# A nanobody interface with a Microviridae nonstructural protein

The target is a nonstructural protein from unclassified Microviridae, possibly a single domain of it.

Target sequence: MTQRAVLAVFDSAVQAYGQPIFVAHVGAGVRSFQDEVQRPAQDNSLHMHSEDYHLSHIADYDEETGAFTVPREGVRVLIRGKDVPKKEHQA

Starting nanobody, numbered sequentially like the target: QVQLVESGGGLVQPGGSLRLSCAASRSISWFDPVGWYRQAPGKERESVASHQGPSPAEYADSVKGRFTISRDNAKNTVYLQMNSLKPEDTAVYYCTTRDWRTGVESWGQGTQVTVSS

Predicted complex (target, then binder):
Amino acid sequence: MTQRAVLAVFDSAVQAYGQPIFVAHVGAGVRSFQDEVQRPAQDNSLHMHSEDYHLSHIADYDEETGAFTVPREGVRVLIRGKDVPKKEHQA
Amino acid sequence: QVQLVESGGGLVQPGGSLRLSCAASRSISWFDPVGWYRQAPGKERESVASHQGPSPAEYADSVKGRFTISRDNAKNTVYLQMNSLKPEDTAVYYCTTRDWRTGVESWGQGTQVTVSS
Repeated sequence: MTQRAVLAVFDSAVQAYGQPIFVAHVGAGVRSFQDEVQRPAQDNSLHMHSEDYHLSHIADYDEETGAFTVPREGVRVLIRGKDVPKKEHQA
Repeated sequence: QVQLVESGGGLVQPGGSLRLSCAASRSISWFDPVGWYRQAPGKERESVASHQGPSPAEYADSVKGRFTISRDNAKNTVYLQMNSLKPEDTAVYYCTTRDWRTGVESWGQGTQVTVSS
């Protein structure tokens, strides 16, 4: 696959994106975001403050040419932290 | 700050294999880049391997096909499998992570790998 999606997590408390993340498929990034929101740890801000974060598709990257381009549908929110279910108790 | 402790280094003959381990003091986020660097005497520290999230791992040209980075997030451990070792691979190897939110890096103390007859 010569195209990569470029994703980033937006932190609304500081109004900025974190580091870019290159993925082969957007769905893998969405799954990883959901898993991280659901991972209980005091040092995991995505879990502790999920309402402040969303994952966006911010660019596409062509590995053959080195070109970054705007995603076909534009920069868009893929999933919001508040929409990921939280586990409050273990079975 | 995450504390990182490398292990698995040692003396090995050319053509041999080693597996380095890097134990983290707490969980590593899936979004945190992890990596291995090395520094030979008198040389600058250089990236050997790196991995972040679901992205493919990246390697220095000098180690492609011979080295493999992996991680086990359940064990908070990052690995470097080194095959077909050459004398040029002799260095102190460092494990790194970087906070995906802030970019702050954490480094281990290093483990020595020596490839010699």

All structures and outcomes here are computed, with each effect judged by comparing predicted interfaces rather than by measurement.

## The binder's CDR2 and CDR3

Trial 1 makes the swap S55->T in CDR2, where the serine hydrogen-bonds to the backbone of target F22. The variant ranks about level with the starting design, which remains the incumbent. Threonine rests against target V23 instead, and this contact may offset the lost bond.

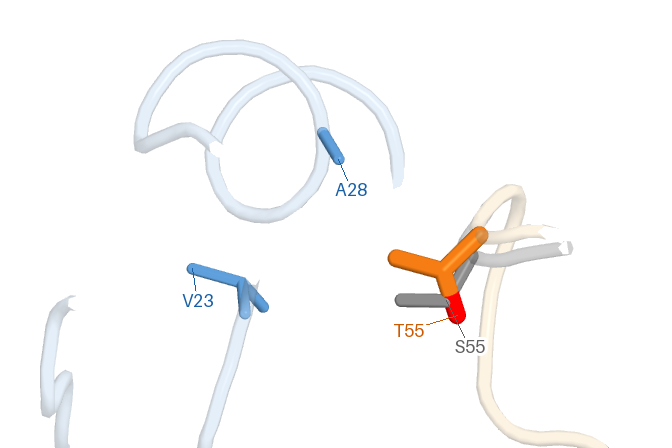
S55->T near target V23 and A28, with the old binder laid onto the new pose; the old side chain is gray, the new one orange and target residues blue. These views use one predicted model apiece and draw its polar contacts as dashes; the text follows the consensus of the predictions, so the two can differ.

Trial 2 combines P56->A + R98->Q + R101->L. The proline grazes target R4, while the two CDR3 arginines hydrogen-bond to target Q19 and S45, respectively. Predicted binding is essentially unchanged, and the incumbent stays. The variant cannot be placed reliably, so this is weak evidence that the arginines are dispensable.

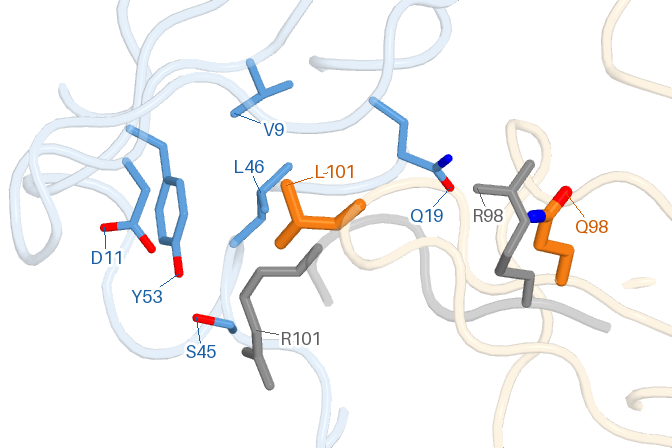
R98->Q and R101->L with target D11, Q19, S45 and Y53.

Trial 3, S55->L, again replaces the serine bonded to the backbone of target F22. It ranks worse and is dropped. Its pose is uncertain, but since threonine is tolerated without that bond, leucine's greater bulk or lack of polarity is the likelier problem.

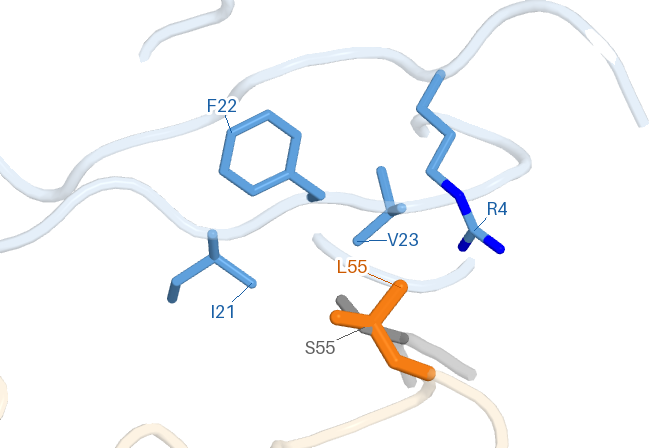
S55->L with target R4, I21, F22 and V23.

Trial 4 pairs W100->F + R101->S. The tryptophan lies against target V9, L46 and Y53 and shares a backbone-to-backbone hydrogen bond with Q19, while the arginine bonds to target S45. The pair underperforms in silico and is discarded. No dependable pose emerges. A smaller ring may cover the hydrophobic patch less well, though either swap could be responsible.

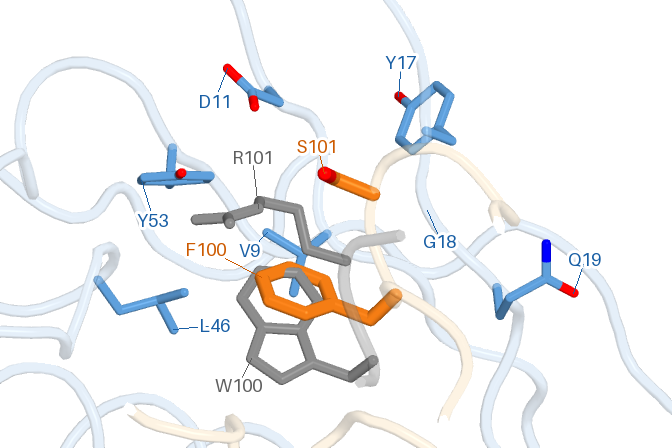
W100->F and R101->S with target V9, Q19, L46 and Y53.

## CDR1 and the neighbouring loops

In trial 5, S29->Y replaces a CDR1 serine that hydrogen-bonds to the helical target residue E36. The ranking hardly moves, so serine stays. Tyrosine contacts target E36, N44 and L46 and hydrogen-bonds to the backbone of D43 and S45. This broader footprint perhaps only compensates for the lost bond to E36.

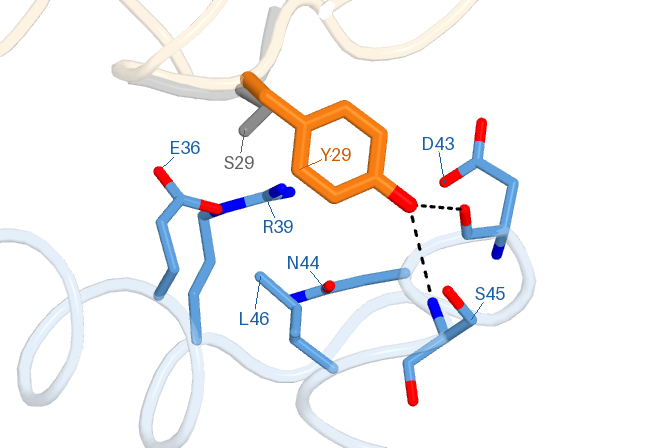
S29->Y with target E36, D43, N44, S45 and L46.

Trial 6 introduces R26->L + W100->Y + R101->E. Binder R26 only brushes target D43, W100 covers the target's hydrophobic patch, and R101 bonds to target S45. This variant is expected to be a weaker binder and is set aside. Its placement is unresolved, but the smaller ring may again matter, and glutamate could be repelled by the nearby target D11.

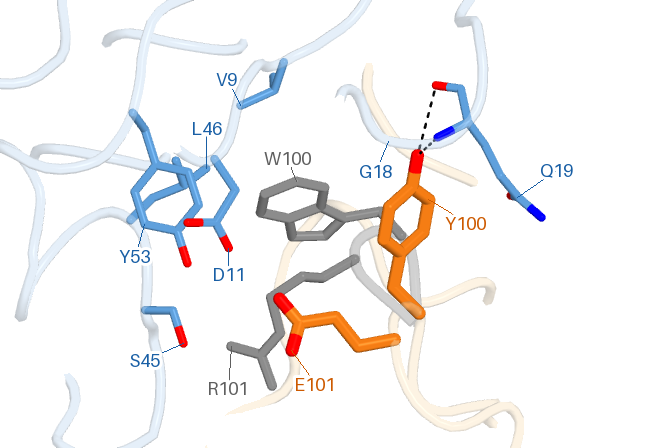
W100->Y and R101->E with target V9, D11, L46 and Y53.

Trial 7, S29->R + S55->L, replaces the serines bonded to target E36 and the backbone of target F22. It ranks below the incumbent and is not kept. The model settles on no clear pose. Leucine is already unfavorable alone, so little can be inferred about the arginine.

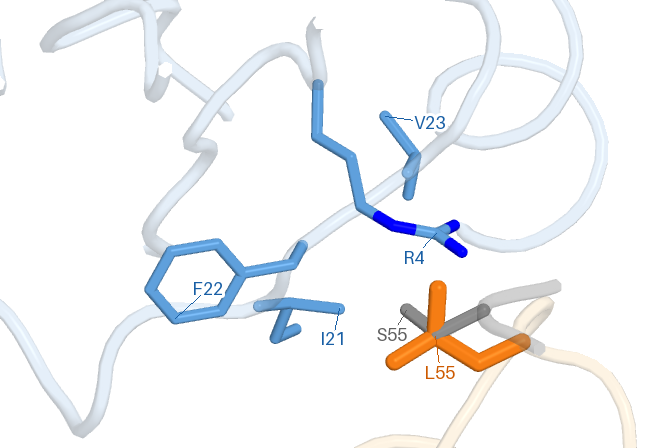
S55->L beside target R4, I21, F22 and V23.

Trial 8 tests F31->W + Q52->K + R101->K. The phenylalanine nestles among target V9, I21, S32, F33 and L46, the glutamine skims target P20 and I21, and the arginine bonds to target S45. The variant is predicted to bind worse, leaving the incumbent in place. Tryptophan may crowd the site, but an uncertain pose and simultaneous swaps leave the cause open.

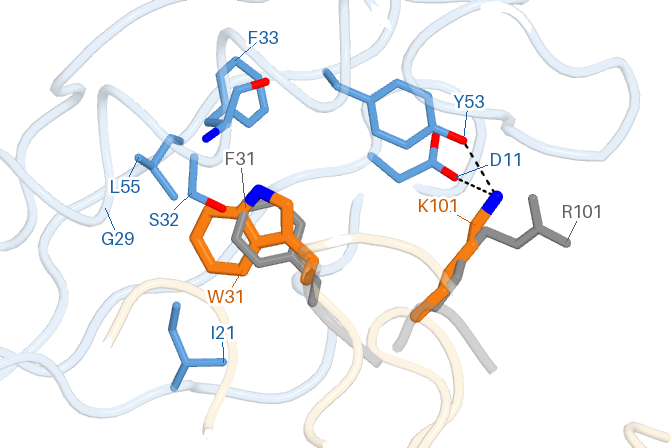
F31->W and R101->K with target D11, I21, S32, F33 and Y53.

Trial 9 isolates R98->Q, replacing the arginine that hydrogen-bonds to target Q19. It ranks on a par with the incumbent and is not adopted. Glutamine makes only glancing contact with Q19, suggesting that this bond contributes little.

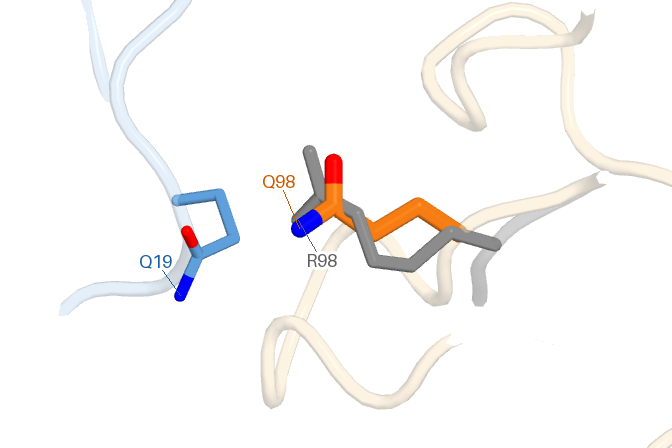
R98->Q beside target Q19.

Trial 10 joins S29->H + W30->K + R101->L. The serine bonds to target E36, the tryptophan both leans on and hydrogen-bonds to target S32, and the arginine bonds to target S45. The combination underperforms in silico and is dropped. With no trustworthy pose, the contacts cannot explain the decline.

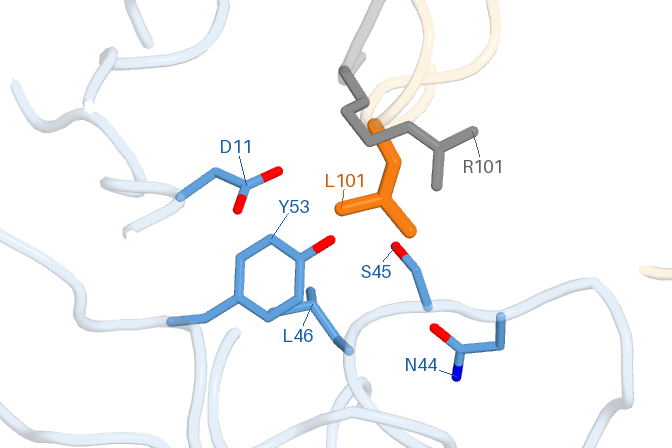
R101->L near target D11, S45 and Y53, with the variant laid onto the earlier design's pose.

## Binder position 30 and the target's helix

Trial 11 makes the single swap W30->H, changing the ring that meets target S32. It ranks worse, so tryptophan stays. The pose is doubtful, but a polar ring seems a poor match for this part of the helix.

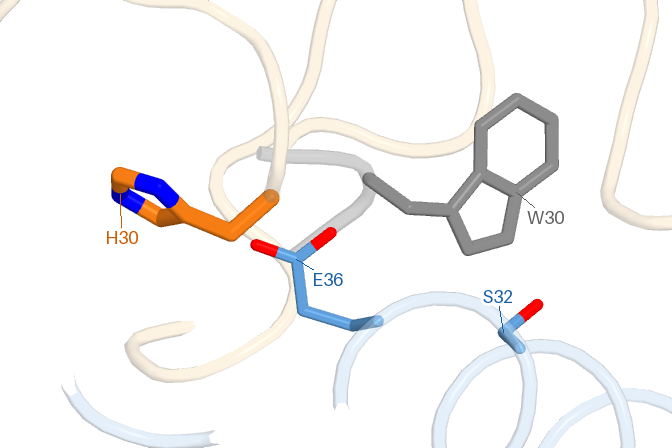
W30->H with target S32 and E36.

Trial 12 replaces the same tryptophan, with its contact and hydrogen bond to target S32, by W30->V. The variant is predicted to bind far better and becomes the incumbent. Valine fits against target S32 and E36, and its backbone hydrogen-bonds to E36. Over in CDR3, binder R101 gains a salt bridge with target D11. A compact, nonpolar side chain probably lets CDR1 sit closer to the helix than either ring does, helping the rest of the interface settle.

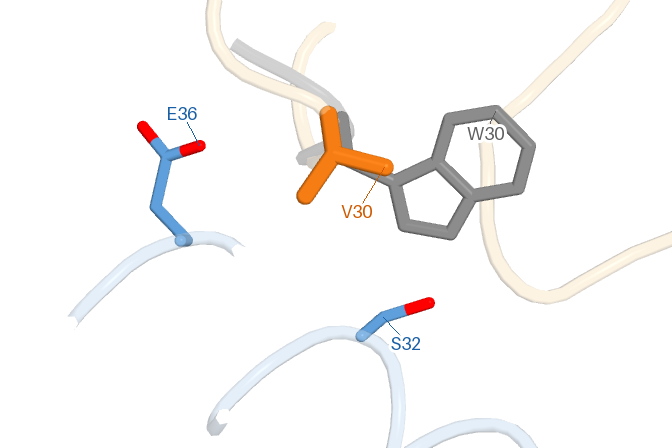
W30->V with target S32 and E36.

## The interface around CDR1

Trial 13 makes S27->R. In the new incumbent, this serine hydrogen-bonds to target R39 and D43, and its backbone also bonds to D43. The variant ranks far worse and is rejected. Arginine keeps the backbone bond and lies along target A41 and D43, but brings its positive charge close to R39. Binder V30 loses contact with target S32, and binder R101 loses its salt bridge. Repulsion and added bulk may together shift the whole binder.

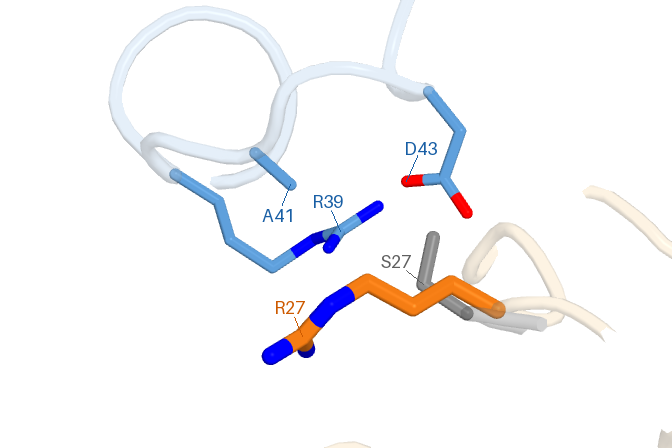
S27->R with target R39, A41 and D43.

Trial 14, S27->Q + T102->Q, changes the same serine bonded to target R39 and D43, along with a threonine at the fringe of target Q19. It is expected to be a weaker binder, and the incumbent holds. Binder Q27 bonds to target R39 but no longer to D43, binder Q102 remains peripheral, and V30 again parts from target S32. Length may therefore matter at position 27 even without charge, although the swaps are not separated.

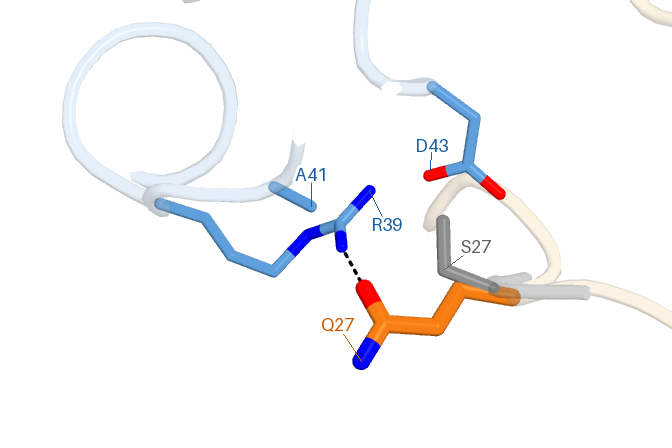
S27->Q with target R39, A41 and D43.

Trial 15 combines F31->L + S55->N + T102->S. The phenylalanine now touches target I21, S32, F33 and L46, the serine bonds to the backbone of target F22, and the threonine grazes target Q19. The variant outperforms the incumbent in silico, and all three swaps are carried forward. Leucine lies against target S32 and E36, while binder V30 gives up its side-chain contact with E36. Asparagine preserves the bond to F22, and binder S102 stays marginal. Leucine may suit the helix surface better, but no swap can be credited individually.

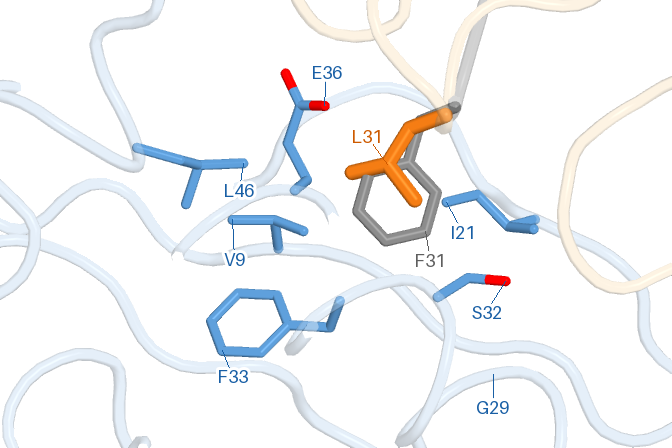
F31->L with target I21, S32, F33, E36 and L46.

In trial 16, V30->H + R98->H replaces the valine that touches target S32 and bonds through its backbone to E36, plus an arginine that now only skirts target Q19. The variant is predicted to bind far worse and is discarded. Its pose is unreliable. Histidine at position 30 is the likelier cause, given trial 11, though the second swap may contribute.

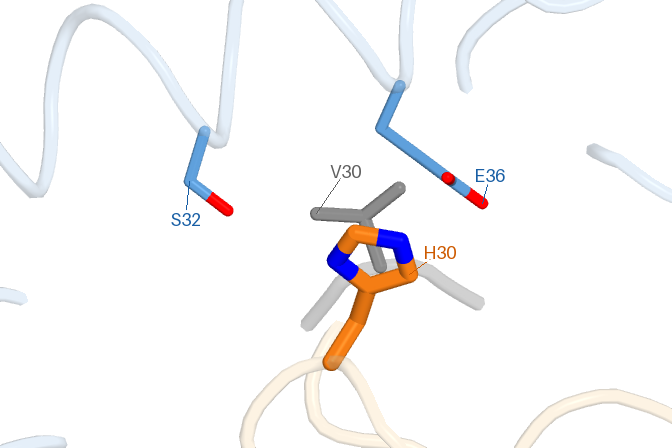
V30->H with target S32 and E36.

Trial 17, P33->V + A57->T, changes a CDR1 and a CDR2 residue, neither in lasting contact with the target. It ranks better and becomes the incumbent. The new residues also make no stable contact, but binder V30 regains its side-chain contact with target E36. The effect is presumably indirect, perhaps through loop shape, and cannot be assigned to either swap.

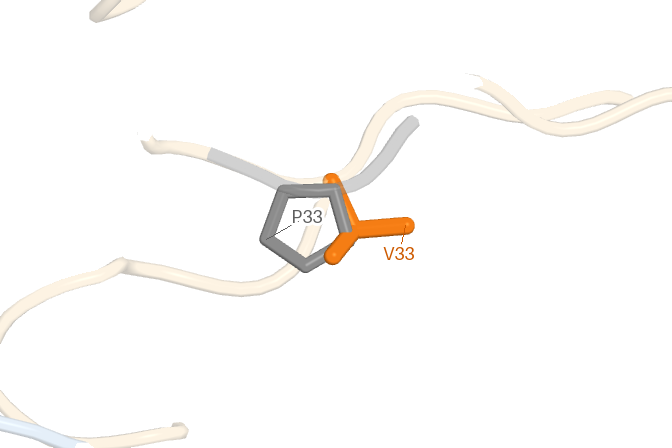
P33->V, with no target residue close enough to be drawn.

## What the target asks of a binder

The best design is that of trial 17, carrying W30->V + F31->L + P33->V + S55->N + A57->T + T102->S. It ranks far better than the start, and its interface is predicted with confidence.

Final sequence: QVQLVESGGGLVQPGGSLRLSCAASRSISVLDVVGWYRQAPGKERESVASHQGPNPTEYADSVKGRFTISRDNAKNTVYLQMNSLKPEDTAVYYCTTRDWRSGVESWGQGTQVTVSS

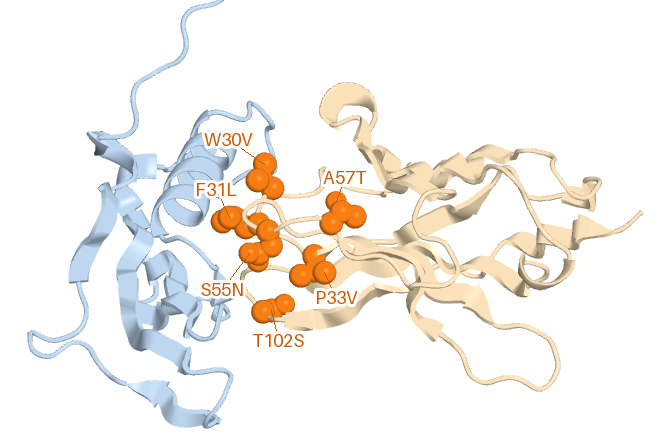
The final complex, with the target pale blue, the binder pale orange and side chains that differ from the start as orange spheres.

Against the target's helix, the predictions favor compact nonpolar side chains. Valine at binder position 30 is the best-supported choice, joined by L31 against target S32 and E36, and by P54 against target V23, A28, G29 and S32. Small polar residues suit the edges: binder S27 bonds to target R39 and D43, binder S29 to E36, and binder N55 to the backbone of F22. Tyrosine is also tolerated at position 29.

In CDR3, the predictions favor keeping the large ring of W100 over target V9, L46 and Y53, with its backbone bonded to Q19. Binder R101 complements it, forming a salt bridge with target D11, bonding to S45 and Y53, and resting on the Y53 ring. Neither position is varied alone, so this advice is less certain.

The predictions disfavor long side chains at binder position 27, especially a positive one beside target R39, as well as histidine or tryptophan at position 30 and leucine at position 55.